Student: A methionine on one of the target's helices lies in the middle of this site. The target is a carrier domain-containing protein from Actinomycetes, and the binder is a nanobody.

Target: MGTSTENASVEQQLLSFLEERTKTPWTPDRDLFADGGLSSLFAMELVVHLESTYDIMVAGPDLQLTNFRTVNAMVAMVDRLRQAAGE

Starting nanobody: QVQLVEYGGGSVQAGGYLRLSCVASGSISSSYPMGWYRQAPGKERELVASIDGDGRTLYADSVKGRFTISRDNAKNTVYLQMNSLKPEDTAVYYCAALKFSEIFEFYWGQGTQVTVSS

Predicted starting complex, target first:
């Protein structure tokens, strides 16, 4: 067994997760919740998915819709929160 | 102020059943999605089941066909019927609700222990 897919970037992991759950492809800059986007029920799954998958806590000022609107935003938030947790 | 309180946890043999309930108090809209999460020691917290105000549901693959989520909006209560329980279902089960707006407001219960013995 060579290197597994667990080494995929956070971006790649999130795009794969979204495609699996929604059955549509996504791009890193596409708004998840704009017209024709995902429902608040999915937001409930998404926040916990990020916390569990990346061992972070999303709380306080990070619980903002702008941090979840795109894969790019979520990647930036995850990277920032992983660094804070390590410190 | 919103409070979520879980009931119905306990110990049961494999193959058994439990029914969890989560009673919400305070200003909770029936439009907020609610759900059950679980976390076993040393494992990641995972969504078990969720239900929105229209009754649409989501289930984790590991529980699909065995667990059923339902809600009674008149009682501000969400239920999780857990059938065919397995030892790997052992975890602390948390009730949660999400106010979906410009700022996400997650409300969490204190958790209730479910232990399934083989």
């Amino acid at each position: 067994m060579g290197t597994s897919t667990e080494n995929a970037s956070v971006e790649q992991q999130l795009l794969s997760f979204l495609e699996e759950r929604t059955k549509t492809p996504w791009t890193p800059d596409r708004d998840l919740f704009a017209d024709g986007g995902l429902s608040s029920l999915f937001a409930m799954e998404l926040v916990v998915h990020l916390e569990s998958t990346y061992d972070i806590m999303v709380a306080g000022p990070d619980l903002q819709l702008t941090n979840f609107r795109t894969v790019n935003a979520m990647v930036a938030m995850v990277d920032r929160l992983r660094q804070a947790a390590g410190e | 102020q919103v409070q979520l309180v879980e009931y119905g946890g306990g110990s049961v043999q494999a193959g058994g059943y439990l029914r969890l309930s989560c009673v919400a108090s305070g200003s909770i809209s029936s439009s907020y999605p609610m759900g059950w999460y679980r976390q076993a020691p040393g494992k990641e917290r995972e969504l078990v089941a969720s239900i929105d105000g229209d009754g649409r549901t989501l289930y984790a693959d590991s529980v699909k066909g065995r667990f059923t989520i339902s809600r009674d909006n008149a009682k501000n209560t969400v239920y999780l019927q857990m059938n065919s329980l397995k030892p790997e279902d052992t975890a602390v089960y948390y009730c949660a609700a999400l106010k979906f707006s410009e700022i996400f407001e997650f409300y969490w219960g204190q958790g209730t222990q479910v232990t399934v013995s083989s």

Tutor: That is Met44, which the binder's Pro33, Tyr37, Leu98 and Phe106 surround. Numbering is sequential along each chain rather than by an antibody scheme. All structures and binding changes here are computed predictions, not observations.

Student: Does binding rise with proline in place of the binder's Gly35?

Tutor: No, it is predicted to fall. Gly35 only grazes the target's Met44, and the variant has no reliable pose. Proline may distort the strand beneath the interface.

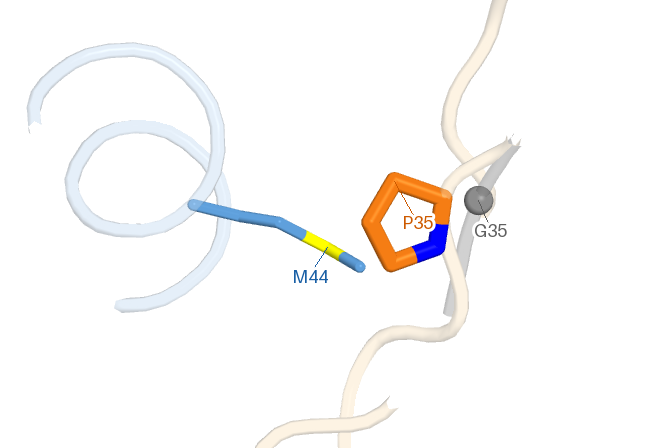
Proline in place of Gly35, overlaid on the earlier pose near Met44, with the old side chain gray, the new orange and target residues blue. Throughout, dashed lines are the polar contacts of just the one model drawn; only those that persist from model to model count as bonds in the text.

Student: Is phenylalanine in place of Pro33 better, worse or a tie?

Tutor: Worse, by prediction. Pro33, in CDR1, rests against the target's Ser40, Leu41 and Met44. Phenylalanine leaves the pose uncertain, perhaps because its ring is too large.

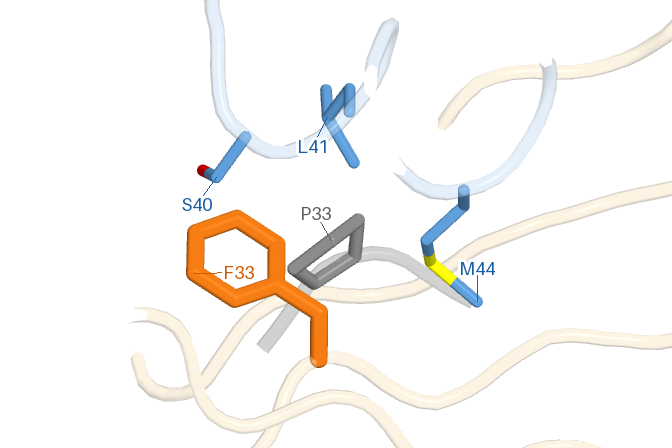
Phenylalanine in place of Pro33, with the target's Ser40, Leu41 and Met44.

Student: What's the verdict on glycine in place of Ser101, in CDR3?

Tutor: Favorable: stronger predicted binding, making this the current lead. Both residues just brush the target's Leu65, so contacts don't explain it. Glycine may let the loop turn more easily.

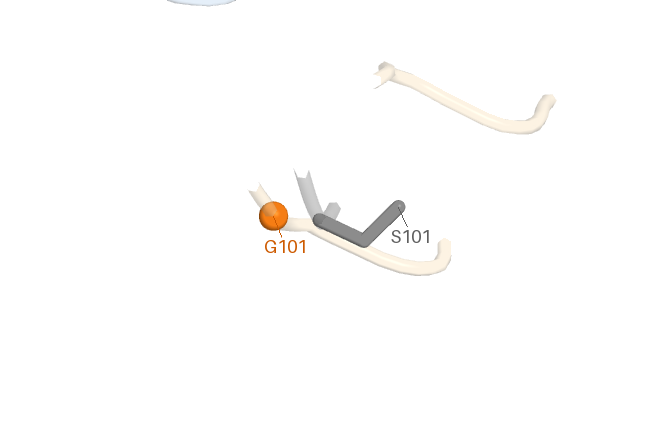
Glycine in place of the binder's Ser101.

Student: Could leucine in place of Pro33 boost affinity?

Tutor: No, predicted binding stays about level, so proline remains. Leucine meets the same target residues, Ser40, Leu41 and Met44, with no apparent advantage.

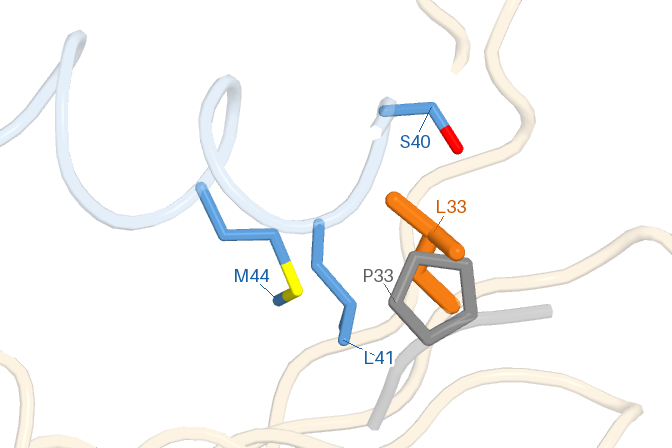
Leucine in place of Pro33, with the target's Ser40, Leu41 and Met44.

Student: Does binding rise with valine in place of Pro33?

Tutor: Yes, it is predicted to rise, and valine joins the current lead. It keeps those same contacts, and its compact branched shape may fit better than leucine or phenylalanine. Elsewhere, the binder's Glu44 no longer sits near the like-charged target Asp55, which could help. The binder's Tyr37 loses its hydrogen bond to the target's Met44 backbone, and its Leu47 leaves the target's Glu45.

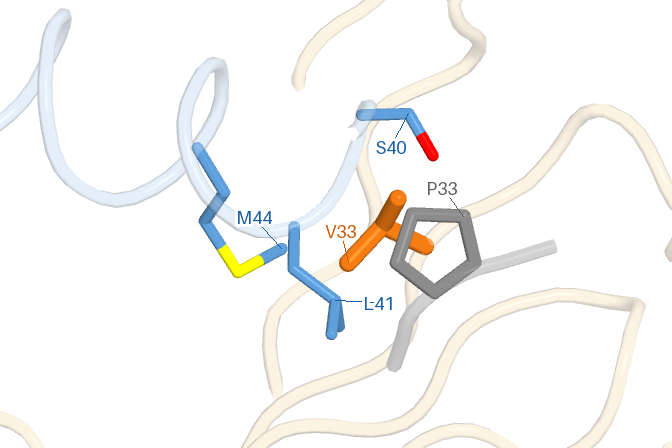
Valine in place of Pro33, with the target's Ser40, Leu41 and Met44.

Student: How would you tag aspartate in place of Glu102?

Tutor: A predicted tie, so glutamate stays. Both form a backbone-to-backbone hydrogen bond with the target's Leu65, which need not depend on side-chain length.

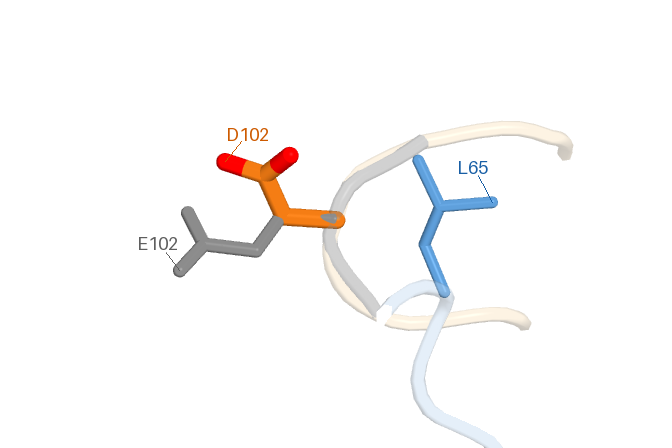
Aspartate in place of Glu102, with the target's Leu65.

Student: What's the verdict on tryptophan in place of Ile51, in CDR2?

Tutor: Unfavorable: much weaker predicted binding. Either residue hardly reaches the target's Leu41, and the binder's Leu47 even regains contact with the target's Glu45. The bulky ring may instead disturb the nanobody's own packing.

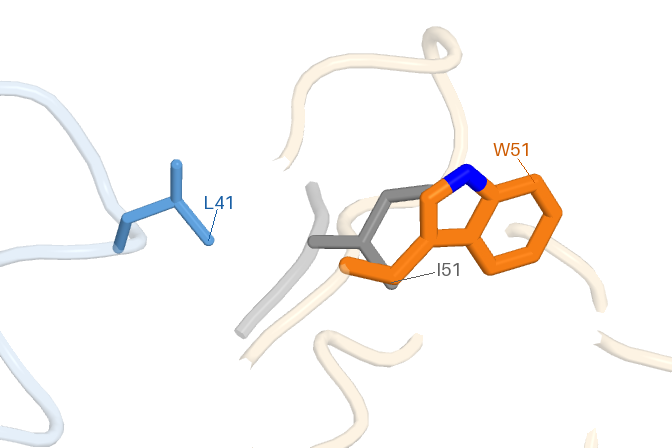
Tryptophan in place of Ile51, with the target's Leu41.

Student: Could leucine in place of Gly101 boost affinity?

Tutor: No, it is expected to reduce binding sharply. Glycine only skims the target's Leu65, yet leucine leaves no dependable pose. With serine also behind glycine, this turn seems to prefer no side chain.

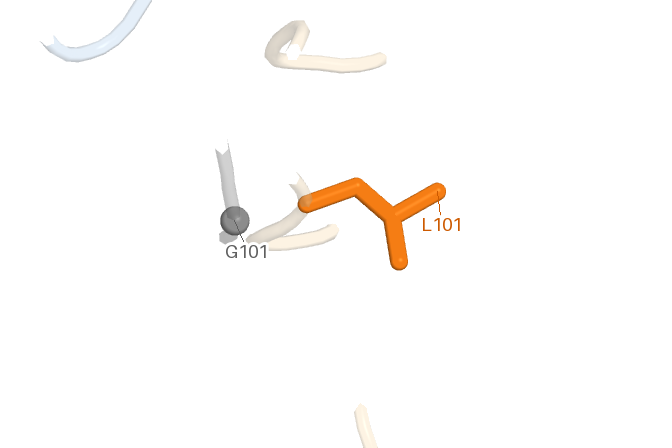
Leucine in place of the binder's Gly101.

Student: Does binding rise with threonine in place of Ile51 and phenylalanine in place of Leu98?

Tutor: Yes, the predicted rise is large, and both enter the current lead. Position 51 remains marginal to the target's Leu41. Phe98, in CDR3, lies against the target's Ala43 and Met44 as leucine did. An aromatic face could cover methionine more fully, but this step cannot separate the two replacements.

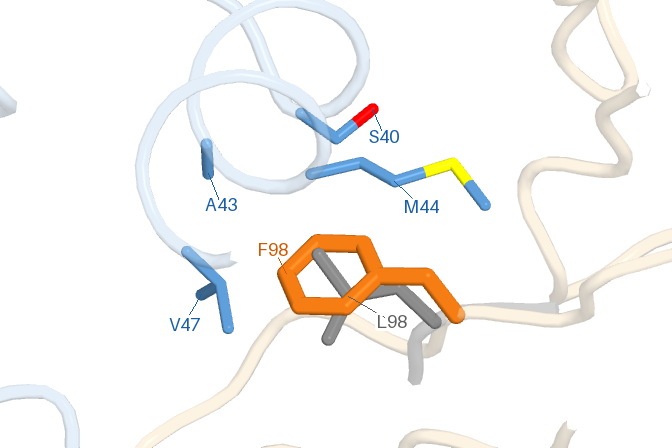
Phenylalanine in place of Leu98, with the target's Ser40, Ala43, Met44 and Val47.

Student: Better, worse or a tie for leucine in place of Asp52?

Tutor: Far worse, by prediction. The binder's Asp52 leans on the target's Leu41, so a greasy replacement looks sensible, but the pose becomes unreliable. Aspartate may help shape CDR2.

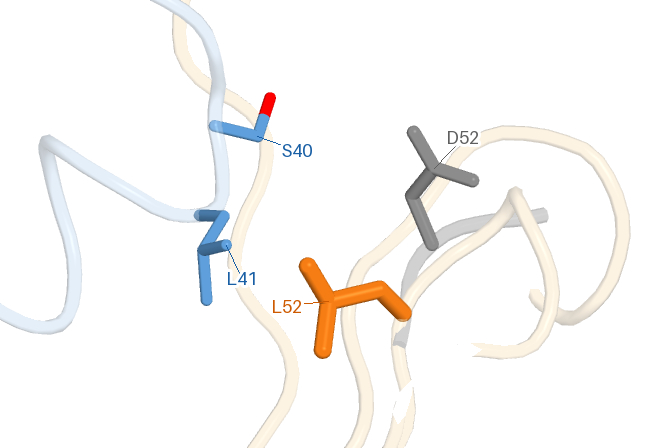
Leucine in place of Asp52, with the target's Ser40 and Leu41.

Student: What's the verdict on arginine in place of Ile103?

Tutor: Indifferent: no real predicted change, and isoleucine stays. It rests on the target's Gln64, whereas arginine only brushes Leu63 and Gln64. That packing seems to contribute little.

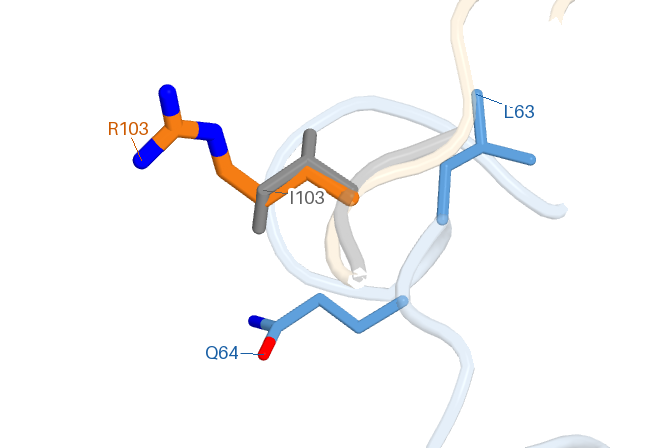
Arginine in place of Ile103, with the target's Leu63 and Gln64.

Student: Could lysine in place of Thr51 boost affinity?

Tutor: No, binding is expected to stay level, so threonine remains. Both scarcely meet the target's Leu41. A flexible chain apparently finds room where tryptophan may not.

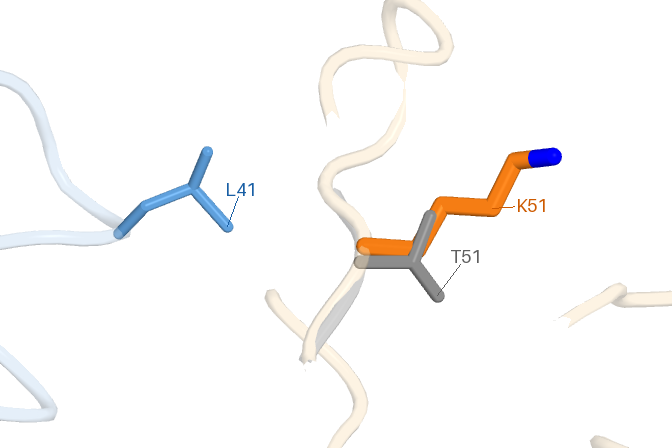
Lysine in place of Thr51, with the target's Leu41.

Student: Does binding rise with isoleucine in place of Thr51 and arginine in place of Asp54?

Tutor: No, it is predicted to fall steeply. Position 51 loses its faint touch on the target's Leu41, and position 54 makes no lasting contact before or after. The contacts don't explain the drop, and either replacement could be responsible.

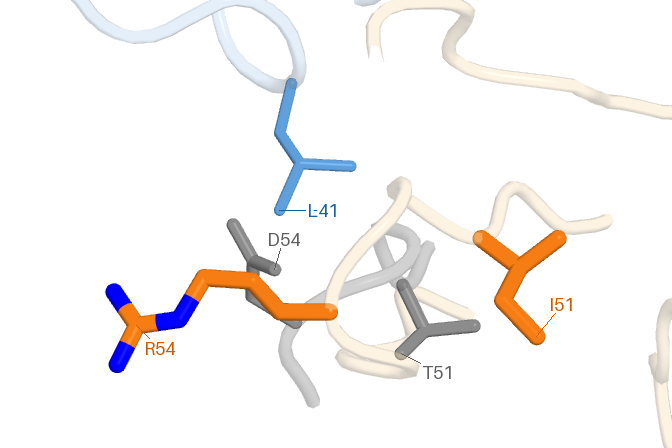
Isoleucine in place of Thr51 and arginine in place of Asp54, with the target's Leu41.

Student: How would you tag glycine in place of Asp52 with leucine in place of Phe104?

Tutor: Far worse in the prediction, with no trustworthy pose. In the current lead, Asp52 meets the target's Leu41, while Phe104 nestles among the target's Val47, Leu63, Leu65 and Phe68 and hydrogen-bonds to Leu63, backbone to backbone. Leucine may underfill that hydrophobic patch, or glycine may loosen CDR2.

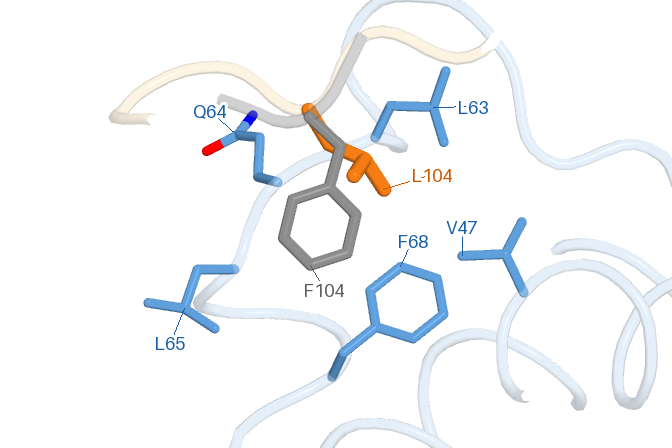
Leucine in place of Phe104, overlaid on the earlier pose, with the target's Val47, Leu63, Leu65 and Phe68.

Student: What's the verdict on isoleucine in place of Thr51 with threonine in place of Asp52?

Tutor: Unfavorable: weaker predicted binding. Position 51 still grazes the target's Leu41 and position 52 still rests on it, so the contacts offer no explanation. Both pairs that restore Ile51 fare worse, but neither isolates it.

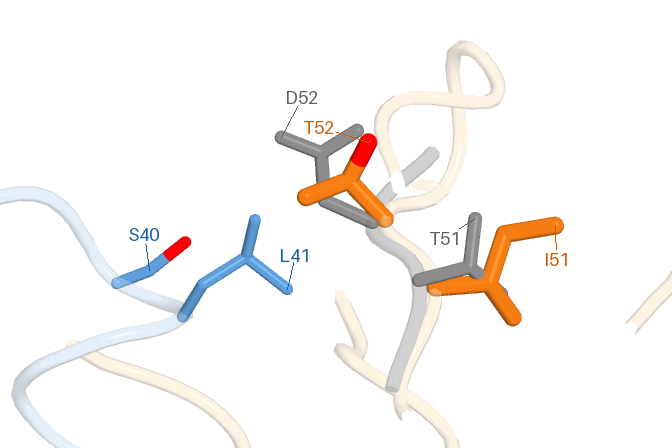
Isoleucine in place of Thr51 and threonine in place of Asp52, with the target's Ser40 and Leu41.

Student: Could arginine in place of Phe100 and glycine in place of Glu102 boost affinity?

Tutor: No, they are expected to reduce binding greatly, and the pose is uncertain. Phe100 sits against the target's Phe33, Ser40, Ala43 and Leu65. In the current lead, Glu102 has a salt bridge to the target's Arg69 as well as its backbone bond to Leu65. Arginine brings charge to a mostly nonpolar patch and glycine cannot form the bridge, so both may hurt.

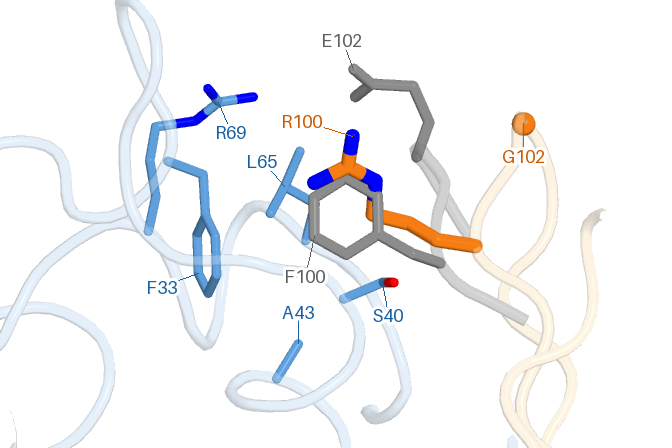
Arginine in place of Phe100 and glycine in place of Glu102, overlaid on the earlier pose, with the target's Phe33, Ala43, Leu65 and Arg69.

Student: Does binding rise with glycine in place of Ala97 and tyrosine in place of Phe104?

Tutor: No, it is predicted to fall sharply, with no settled pose. Ala97 only skims the target's Met44, but glycine could slacken the base of CDR3. Tyrosine may also push a polar hydroxyl into the hydrophobic patch that Phe104 occupies.

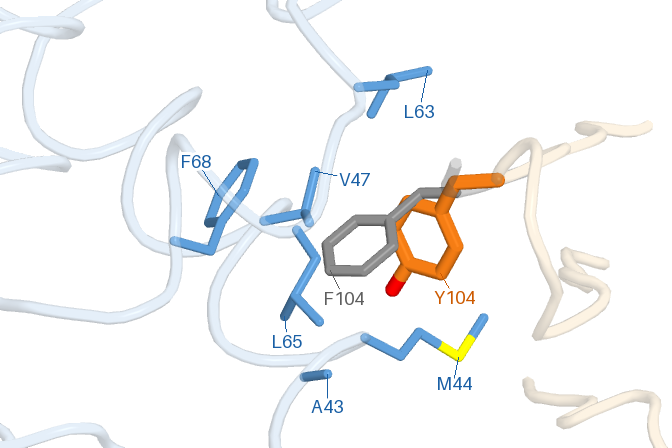
Tyrosine in place of Phe104, overlaid on the earlier pose, with the target's Val47, Leu63, Leu65 and Phe68.

Student: Is arginine in place of Leu58, in CDR2, better, worse or a tie?

Tutor: Far worse, by prediction. Leucine lightly touches the target's Leu41 and Glu45, while arginine presses on Leu41 and forms a salt bridge with Glu45. The added contacts don't explain the loss, though stripping water from charged groups can cost more than a bridge returns.

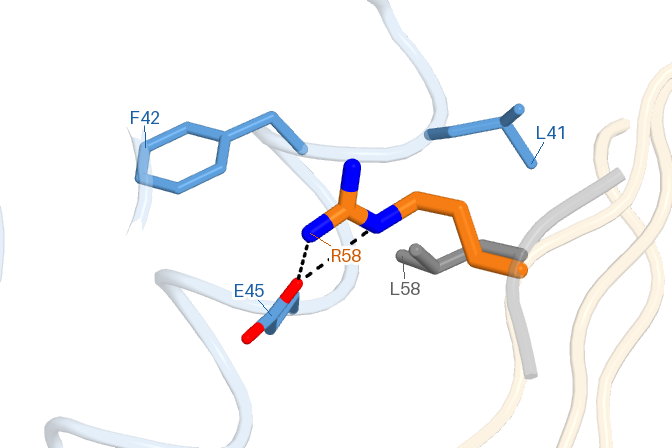
Arginine in place of Leu58, with the target's Leu41, Phe42 and Glu45.

Student: What's the verdict on leucine in place of Phe100 with threonine in place of Phe104?

Tutor: Unfavorable: much weaker predicted binding. On the target, Leu100 keeps Phe33 and Leu65 but loses Ser40 and Ala43. Thr104 touches Leu63 and hydrogen-bonds to its backbone, but gives up Val47, Leu65 and Phe68. The binder's Asp52 and Phe106 also lose packing, and Glu102 its backbone bond, although Leu58 settles against the target's Glu45. The smaller side chains probably leave the hydrophobic surface underfilled.

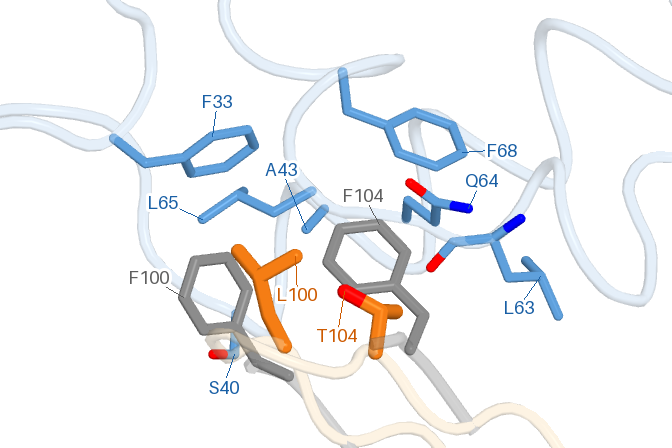
Leucine in place of Phe100 and threonine in place of Phe104, with the target's Phe33, Ala43, Leu63, Leu65 and Phe68.

Student: Which design comes out best overall?

Tutor: The one carrying Val33, Thr51, Phe98 and Gly101. It is predicted to bind far better than the start, with a confidently modelled interface.

Its sequence: QVQLVEYGGGSVQAGGYLRLSCVASGSISSSYVMGWYRQAPGKERELVASTDGDGRTLYADSVKGRFTISRDNAKNTVYLQMNSLKPEDTAVYYCAAFKFGEIFEFYWGQGTQVTVSS

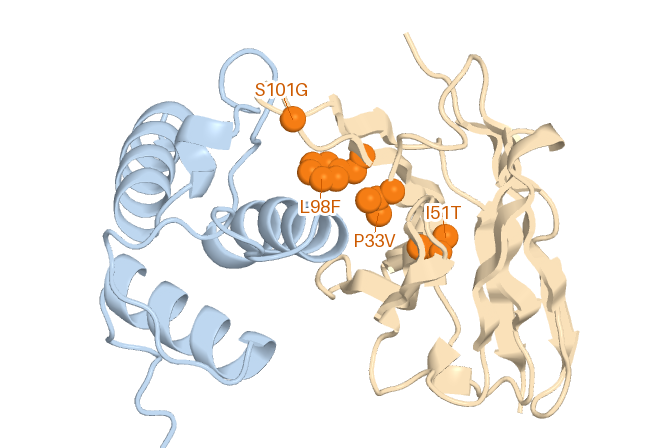
The whole final complex, with the target pale blue, the binder pale orange and side chains that differ from the start as orange spheres.

Student: So what does this target want from a binder?

Tutor: The predictions favor broad hydrophobic cover. The binder's Phe98 and Phe106, with framework Tyr37 and Trp108, cover the target's helix from Ala43 to Val48. Phe100 and Phe104 lie against the target's Leu65 and neighboring nonpolar residues. Backbone hydrogen bonds from positions 102 and 104 hold the target's Leu65 and Leu63, and Glu102 pairs with the target's Arg69.

They also favor compact valine at binder position 33, glycine at 101 and aspartate at 52, with Thr51 and Phe98 supported only as a pair. Lysine at 51, aspartate at 102 and arginine at 103 appear tolerated.

They argue against proline at 35, phenylalanine at 33, tryptophan at 51, leucine at 52 or 101, and arginine at 58 despite its salt bridge. Every variant replacing Phe100 or Phe104 is predicted to bind much more weakly, so although each carries a second replacement, keeping both rings is the safer choice.